# Nanobody mutations at the interface with a Bacillales helix-turn-helix protein

The target was a helix-turn-helix family protein from Bacillales.

Target sequence: MSNKRENLIILRGEKSRREIAAILEITPQMLGAIERGSRTPSLNLAKKIADLYNKPIDDIFFNLKGNEMCLL

Starting nanobody, numbered sequentially along the chain: QVQLVESGGGLVQAGGSLRLSCTASGRGFSILSMAWFRQAPGKERDRVSAISWDSGTTWYHDSVKGRFTISRDNAKNTVYLQMNSLKPEDTAVYYCAALTVNHDRGDAVEVYWGQGTQVTVSS

Modelled complex:
């Protein structure tokens, strides 16, 4: 029920979770959990993700789809 | 646990002004940034403005640039949104949001939301 972080999935694009997770020095399972919203990254990891995609941390972690009832 | 409390919403005529406030309270957290989002009926929630807590760097959605001003008072953990030259299209529920670091959960980056405050701009 935490919202899926669709922007992270879009930013990863056609690259595999394995490729991106290797760059971030985490497991693909951890990256998947962060993308699904079931795990929350530490500040250090959040900064690495933001730097990797060349986006402000806010654009990634405040960029929630205004989709559903999950927010209420 | 972090709680966000908004205030300042209401009914105002087009061309008018409102000032929203939002205060974050709780223990064991630091604020990275705060933001205002809005959601009109039948629409997705959109980011209106944001402010970085340490640097004070601001961001504005193009539809509000020049009309809305975000500011902060770090000592009070409070963010403000000064809304001038209001238009009927600004009618929405405005939500305060905080991007935080939870020091009790390994510095996890978390988002907290307020309950929202209604802003209605009549023509």
């Amino acid at each position: 029920m935490s919202n899926k972080r669709e922007n992270l999935i879009i930013l990863r694009g056609e690259k595999s979770r394995r490729e991106i997770a290797a760059i971030l020095e985490i497991t693909p399972q951890m990256l998947g959990a962060i993308e699904r919203g079931s795990r929350t990254p530490s500040l250090n990891l959040a900064k690495k993700i933001a730097d990797l995609y060349n986006k402000p941390i806010d654009d990634i972690f405040f960029n929630l789809k205004g989709n559903e009832m999950c927010l209420l | 646990q972090v709680q966000l409390v908004e205030s300042g919403g209401g009914l105002v005529q087009a061309g008018g002004s409102l000032r929203l406030s939002c205060t974050a309270s709780g223990r064991g957290f630091s604020i990275l940034s705060m933001a205002w989002f809005r959601q009109a009926p039948g629409k997705e929630r959109d980011r209106v403005s944001a402010i970085s807590w340490d640097s004070g760097t601001t961001w504005y959605h193009d539809s509000v640039k020049g009309r809305f001003t975000i500011s902060r008072d770090n000592a009070k953990n409070t963010v403000y949104l000064q809304m001038n030259s209001l238009k009927p299209e600004d009618t929405a529920v405005y939500y305060c949001a905080a991007l935080t670091v939870n020091h009790d959960r390994g510095d996890a980056v978390e988002v907290y939301w307020g309950q929202g405050t209604q802003v209605t701009v009549s023509s």

All structures and outcomes were computed, so each verdict reflects a prediction and not a laboratory measurement.

## CDR1 and target residues L43 and D58

Trial 1 made S33->N in the starting design, which served as the first reference. Binder S33, in CDR1, had formed a hydrogen bond with target D58. The modelled interface deteriorated sharply, and the variant could not be placed reliably on the target. The longer amide may have been unable to reproduce the geometry of the serine's hydrogen bond.

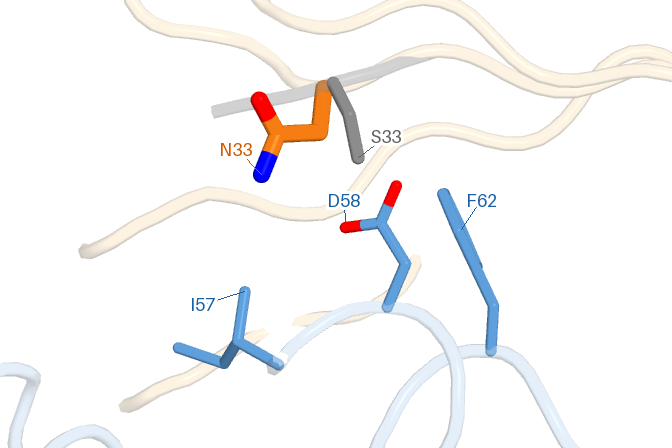
S33->N overlaid on the reference pose, with the old side chain in gray, the new one in orange and target I57, D58 and F62 in blue. Only one of the repeated predictions is pictured each time, with dashes for its possible hydrogen bonds; the text counts only contacts that most of the models share.

Trial 2 combined S33->F, which removed the same hydroxyl, with G106->N at a CDR3 position that had only grazed target S42. The modelled interface deteriorated. F33 lay against target I57, D58 and F62 without the hydrogen bond, while N106 remained marginal. The added packing probably did not make up for the polar contact, although the two mutations were not separated.

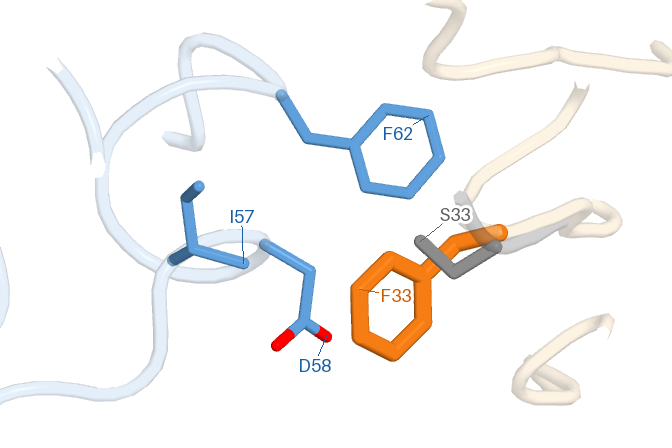
S33->F beside target I57, D58 and F62.

In trial 3, L32->P replaced a CDR1 leucine that had rested against target L43. A large deterioration followed, and no dependable binding pose emerged. Proline has less hydrophobic reach and restricts the backbone, either of which could have disturbed this contact.

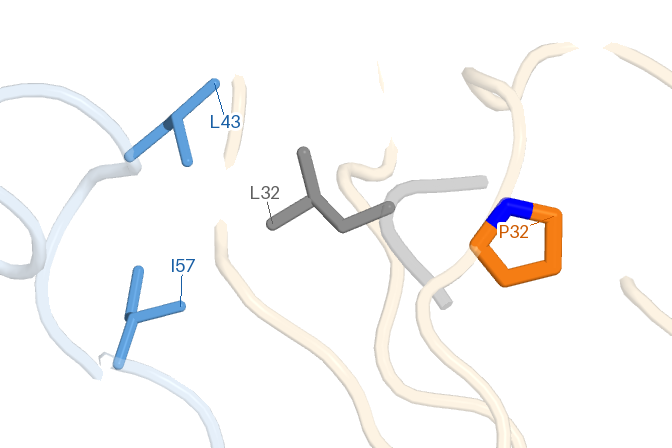
L32->P near target L43 and I57.

## The base of CDR3 and target F62

Trial 4 paired A98->G with L99->P in CDR3. A98 had scarcely reached target F62, whereas L99 had packed against target D58, F61 and F62. The modelled interface deteriorated severely, leaving the new contacts uncertain. Loss of the leucine's packing was a plausible cause, but adjacent glycine and proline residues could also have distorted the base of the loop.

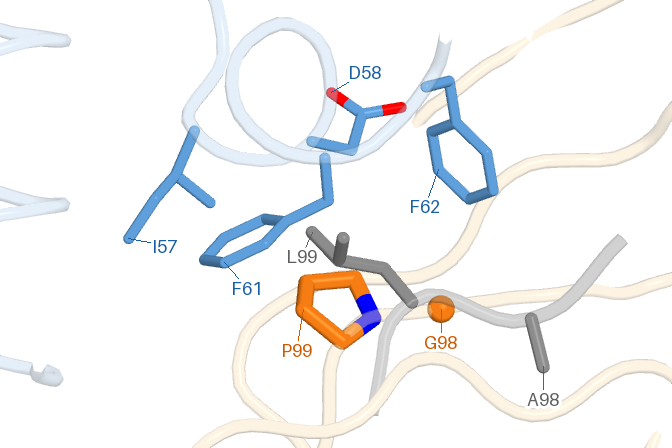
A98->G and L99->P with target I57, D58, F61 and F62.

Trial 5 tested A98->Y alone, enlarging the alanine at the fringe of target F62. The result was a much poorer modelled interface, with no trustworthy placement of the binder. Because the alanine had made so little contact, the ring may have interfered with the nanobody's own packing.

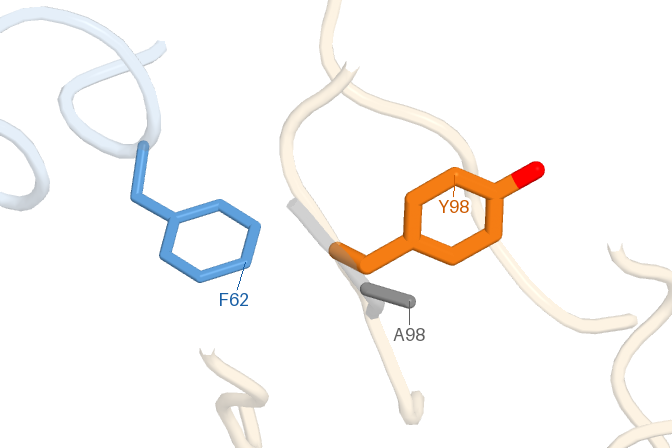
A98->Y superimposed on the reference pose, with target F62.

Trial 6 introduced A97->L, where the small CDR3 side chain had sat directly against target F62. The modelled interface deteriorated greatly, and the prediction did not settle on a pose. Leucine probably occupied space needed by the target's ring, which its greater hydrophobicity could not offset.

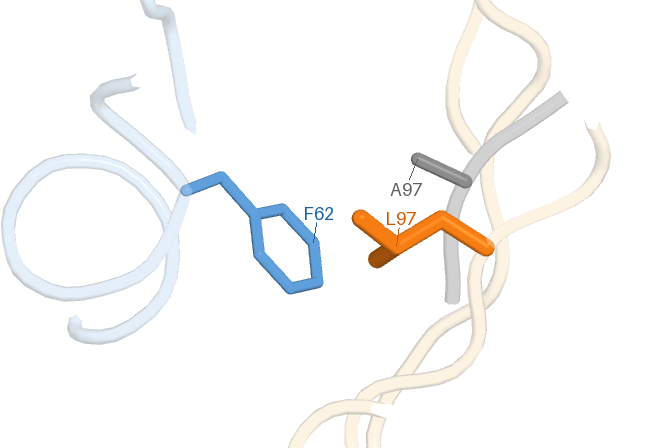
A97->L next to target F62.

In trial 7, L99->W put an indole in place of the leucine that had touched target D58, F61 and F62. Here too the deterioration was large. No reliable contacts could be read from the variant, but the broad, rigid ring was likely a poor fit for a site that had accommodated a branched aliphatic chain.

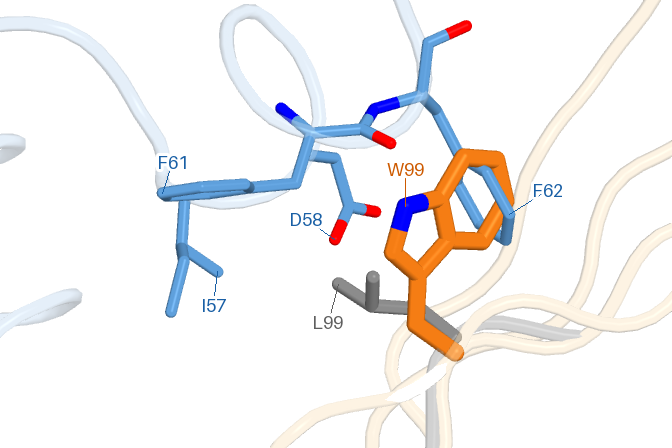
L99->W overlaid on the reference pose, with target I57, D58, F61 and F62.

Trial 8 added two hydroxyls, through A50->S in CDR2 and A97->S in CDR3. A50 had been at the edge of contact with target D58, and A97 had packed against target F62. The modelled interface improved, and this variant became the reference. Both serines kept the contacts of the alanines, while binder S33 gained packing against target F62. These small substitutions may have let the ring settle more closely against the binder, but neither could be credited alone.

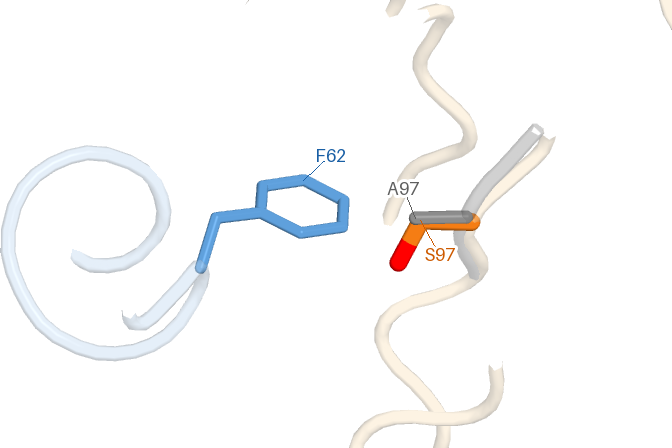
A97->S next to target F62.

## CDR3 along the target backbone at P41

Trial 9 made V109->I in the reference carrying both serines. V109 had formed a main-chain hydrogen bond with the backbone of target P41 and packed against target L43 and A46. The mutation improved the modelled interface and was carried forward. I109 preserved those contacts, added packing against target P41 and F61, and gained a backbone hydrogen bond to target T40. Elsewhere, binder F37 lost its packing with target F62, as did binder A108 with target T40. The extra carbon apparently filled the hydrophobic site well enough to outweigh those losses.

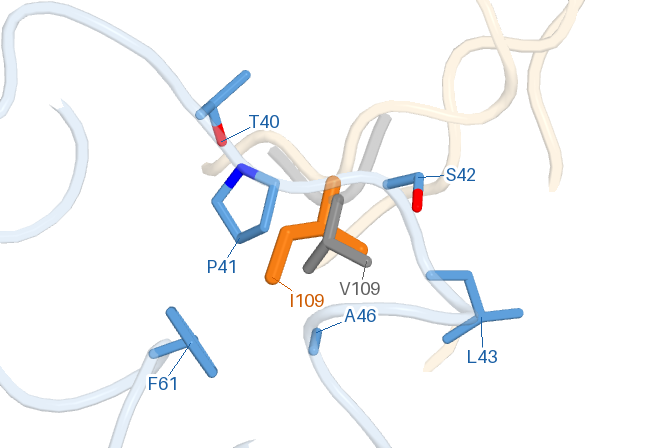
V109->I among target T40, P41, S42, L43, A46 and F61.

## The surroundings of target F62 and L64

Trial 10 combined M34->Q in CDR1 with A98->I in CDR3. Both original residues had made only glancing contact with target F62. The modelled interface deteriorated. The replacements were equally peripheral, but binder I109 lost its backbone hydrogen bond to target T40. Altered packing within the nanobody may have shifted CDR3, with either mutation potentially responsible.

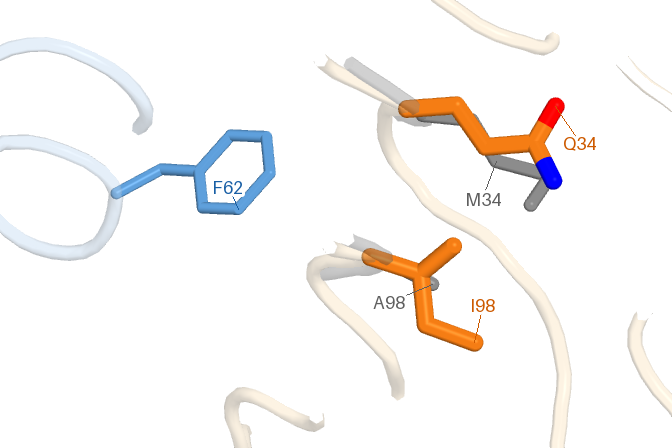
M34->Q and A98->I with target F62.

In trial 11, S97->F placed an aromatic ring where serine had lain against target F62. The modelled interface deteriorated steeply, and the binder's position became uncertain. Together with the earlier leucine variant, this suggested that position 97 had little room for a large side chain.

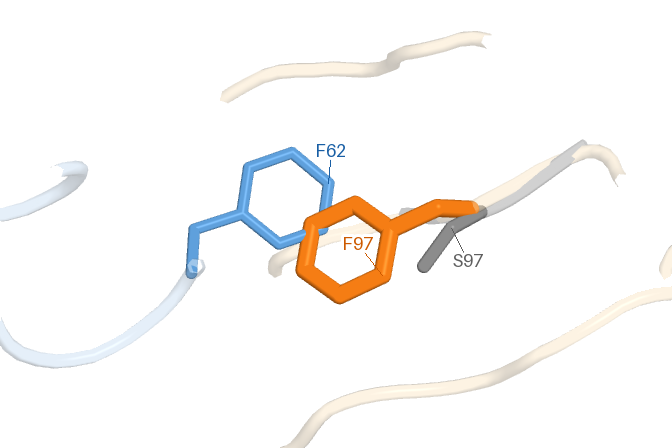
S97->F superimposed on the reference pose, with target F62.

Trial 12 made V111->F, enlarging another CDR3 residue that had packed against target F62. This caused a large deterioration of the modelled interface. F111 contacted both F62 and L64 of the target, while binder framework residue F37 switched from target L64 to F62. The ring may have forced an unfavorable rearrangement of this hydrophobic cluster, even though it reached more of the target.

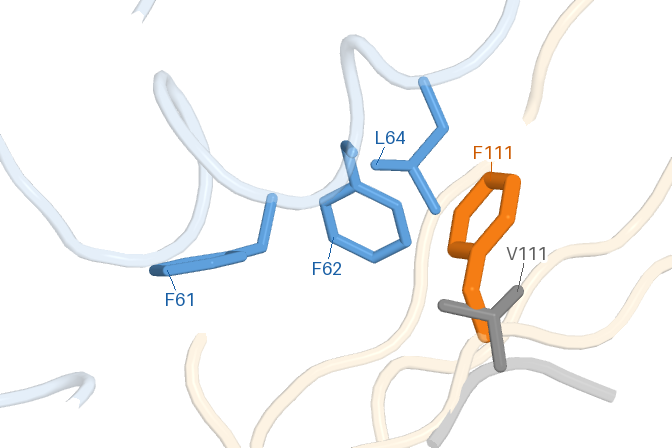
V111->F beside target F61, F62 and L64.

Trial 13 introduced M34->F alone, at the methionine that had just brushed target F62. The modelled interface deteriorated relative to the reference. F34 made no closer approach, and binder F37 gained packing against target F62. These contacts did not explain the result, which may have reflected strain within the nanobody.

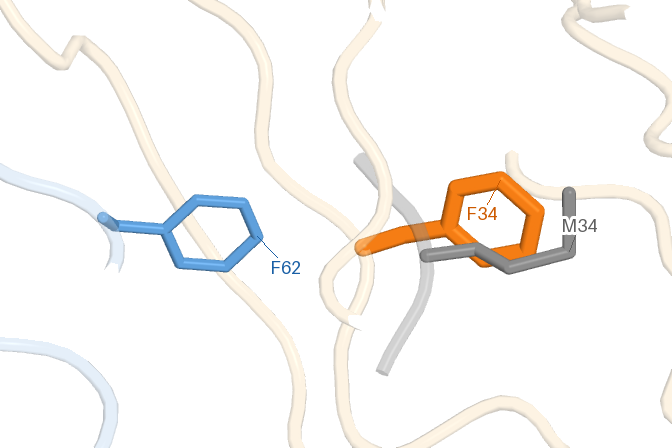
M34->F near target F62.

In trial 14, S97->G removed the side chain that had packed against target F62. The modelled interface was essentially unchanged, and the reference kept its serine. G97 hardly reached the ring and binder S33 lost its packing against it, but binder F37 came into contact with it. Small size therefore seemed more important at position 97 than the hydroxyl.

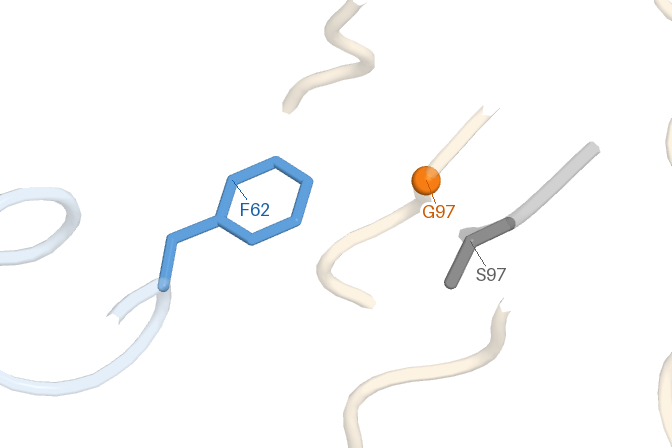
S97->G next to target F62.

## Loop contacts with target T40 to L43 and D58

Trial 15 made A108->L in CDR3, where alanine had only skimmed target T40, P41 and S42. The modelled interface improved, and the leucine joined the reference. L108 packed against target T40 and S42. Its longer side chain probably covered surface that alanine could not reach, beside the main-chain hydrogen bonds made by its neighbors.

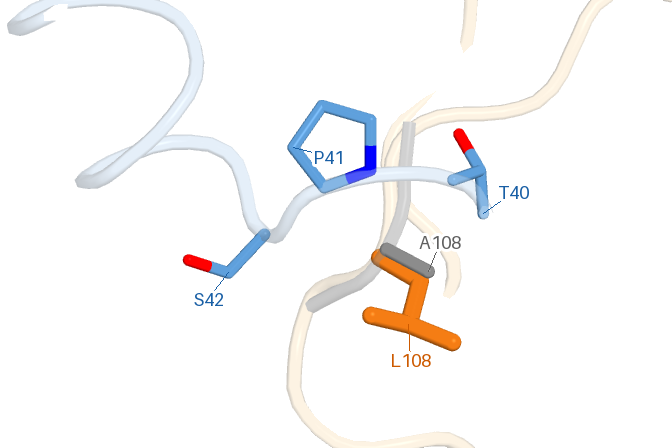
A108->L alongside target T40, P41 and S42.

Trial 16 paired V101->Q with D107->A in CDR3. V101 had packed against target L43, and D107 had shared a backbone hydrogen bond with that residue. The modelled interface deteriorated sharply. Both contacts persisted with the new residues, although binder I109 lost its hydrogen bond to target T40. A polar amide may have suited the target's leucine poorly, or the aspartate may have supported the loop's shape. The trial could not distinguish these possibilities.

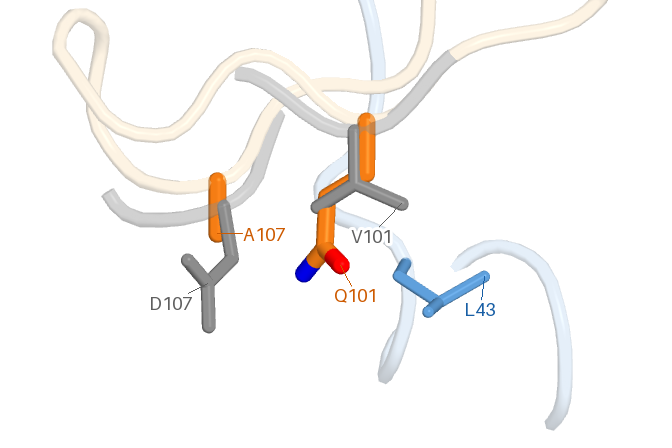
V101->Q and D107->A around target L43.

Trial 17 combined L32->V in CDR1 with S50->D in CDR2. L32 had packed against target L43, and S50 had lightly touched target D58. Together the mutations made the modelled interface deteriorate. The shorter V32 nearly lost contact with target L43, while D50 pressed against target D58 and brought two negative charges together. Lost packing and charge repulsion were both plausible contributors.

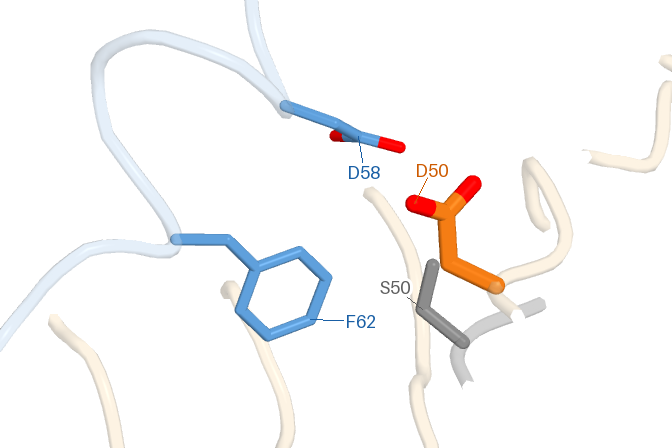
S50->D beside target D58 and F62.

## The interface as a whole

The best design came from trial 15 and carried A50->S, A97->S, A108->L and V109->I. Its modelled interface was greatly improved over that of the starting nanobody, although it was predicted with only moderate confidence.

Final sequence: QVQLVESGGGLVQAGGSLRLSCTASGRGFSILSMAWFRQAPGKERDRVSSISWDSGTTWYHDSVKGRFTISRDNAKNTVYLQMNSLKPEDTAVYYCSALTVNHDRGDLIEVYWGQGTQVTVSS

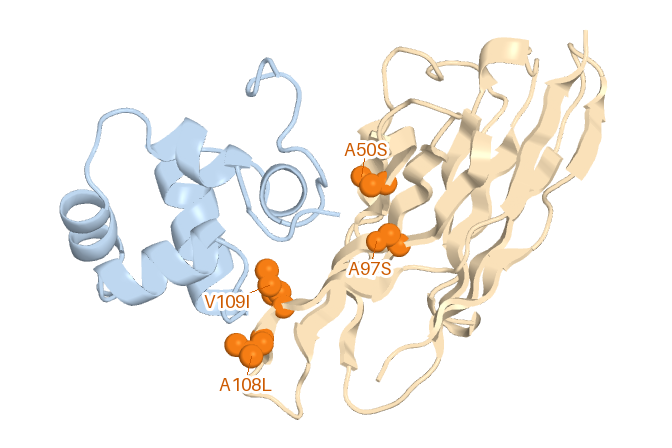
The final complex, with the target in pale blue, the binder in pale orange and the side chains that differ from the start as orange spheres.

The predictions favored a binder that surrounded target F62 without crowding it. Binder S33, A35, F37, S97, L99 and V111 lined this site. A small residue was preferred at 97, and the existing aliphatic side chains at 99 and 111 fared much better than aromatic replacements. Serine at 33 also supplied a hydrogen bond to target D58.

Along target T40 to L43, the predictions favored backbone hydrogen bonds from binder positions 107 and 109, supported by the larger aliphatic side chains of L108 and I109. Binder L32 and V101 provided nonpolar packing against target L43. In the framework, F37, R45 and W113 contacted target L64, while salt bridges joined binder R47 to target D59 and binder E44 and D46 to target K65. These framework positions were not mutated, so their importance remained untested.

The predictions disfavored bulky residues at binder position 97, the aromatic replacements tried at 34, 98, 99 and 111, proline at 32 and asparagine at 33. Paired mutations gave more tentative grounds for avoiding proline at 99, a polar residue at 101 and a negative charge at 50 beside target D58.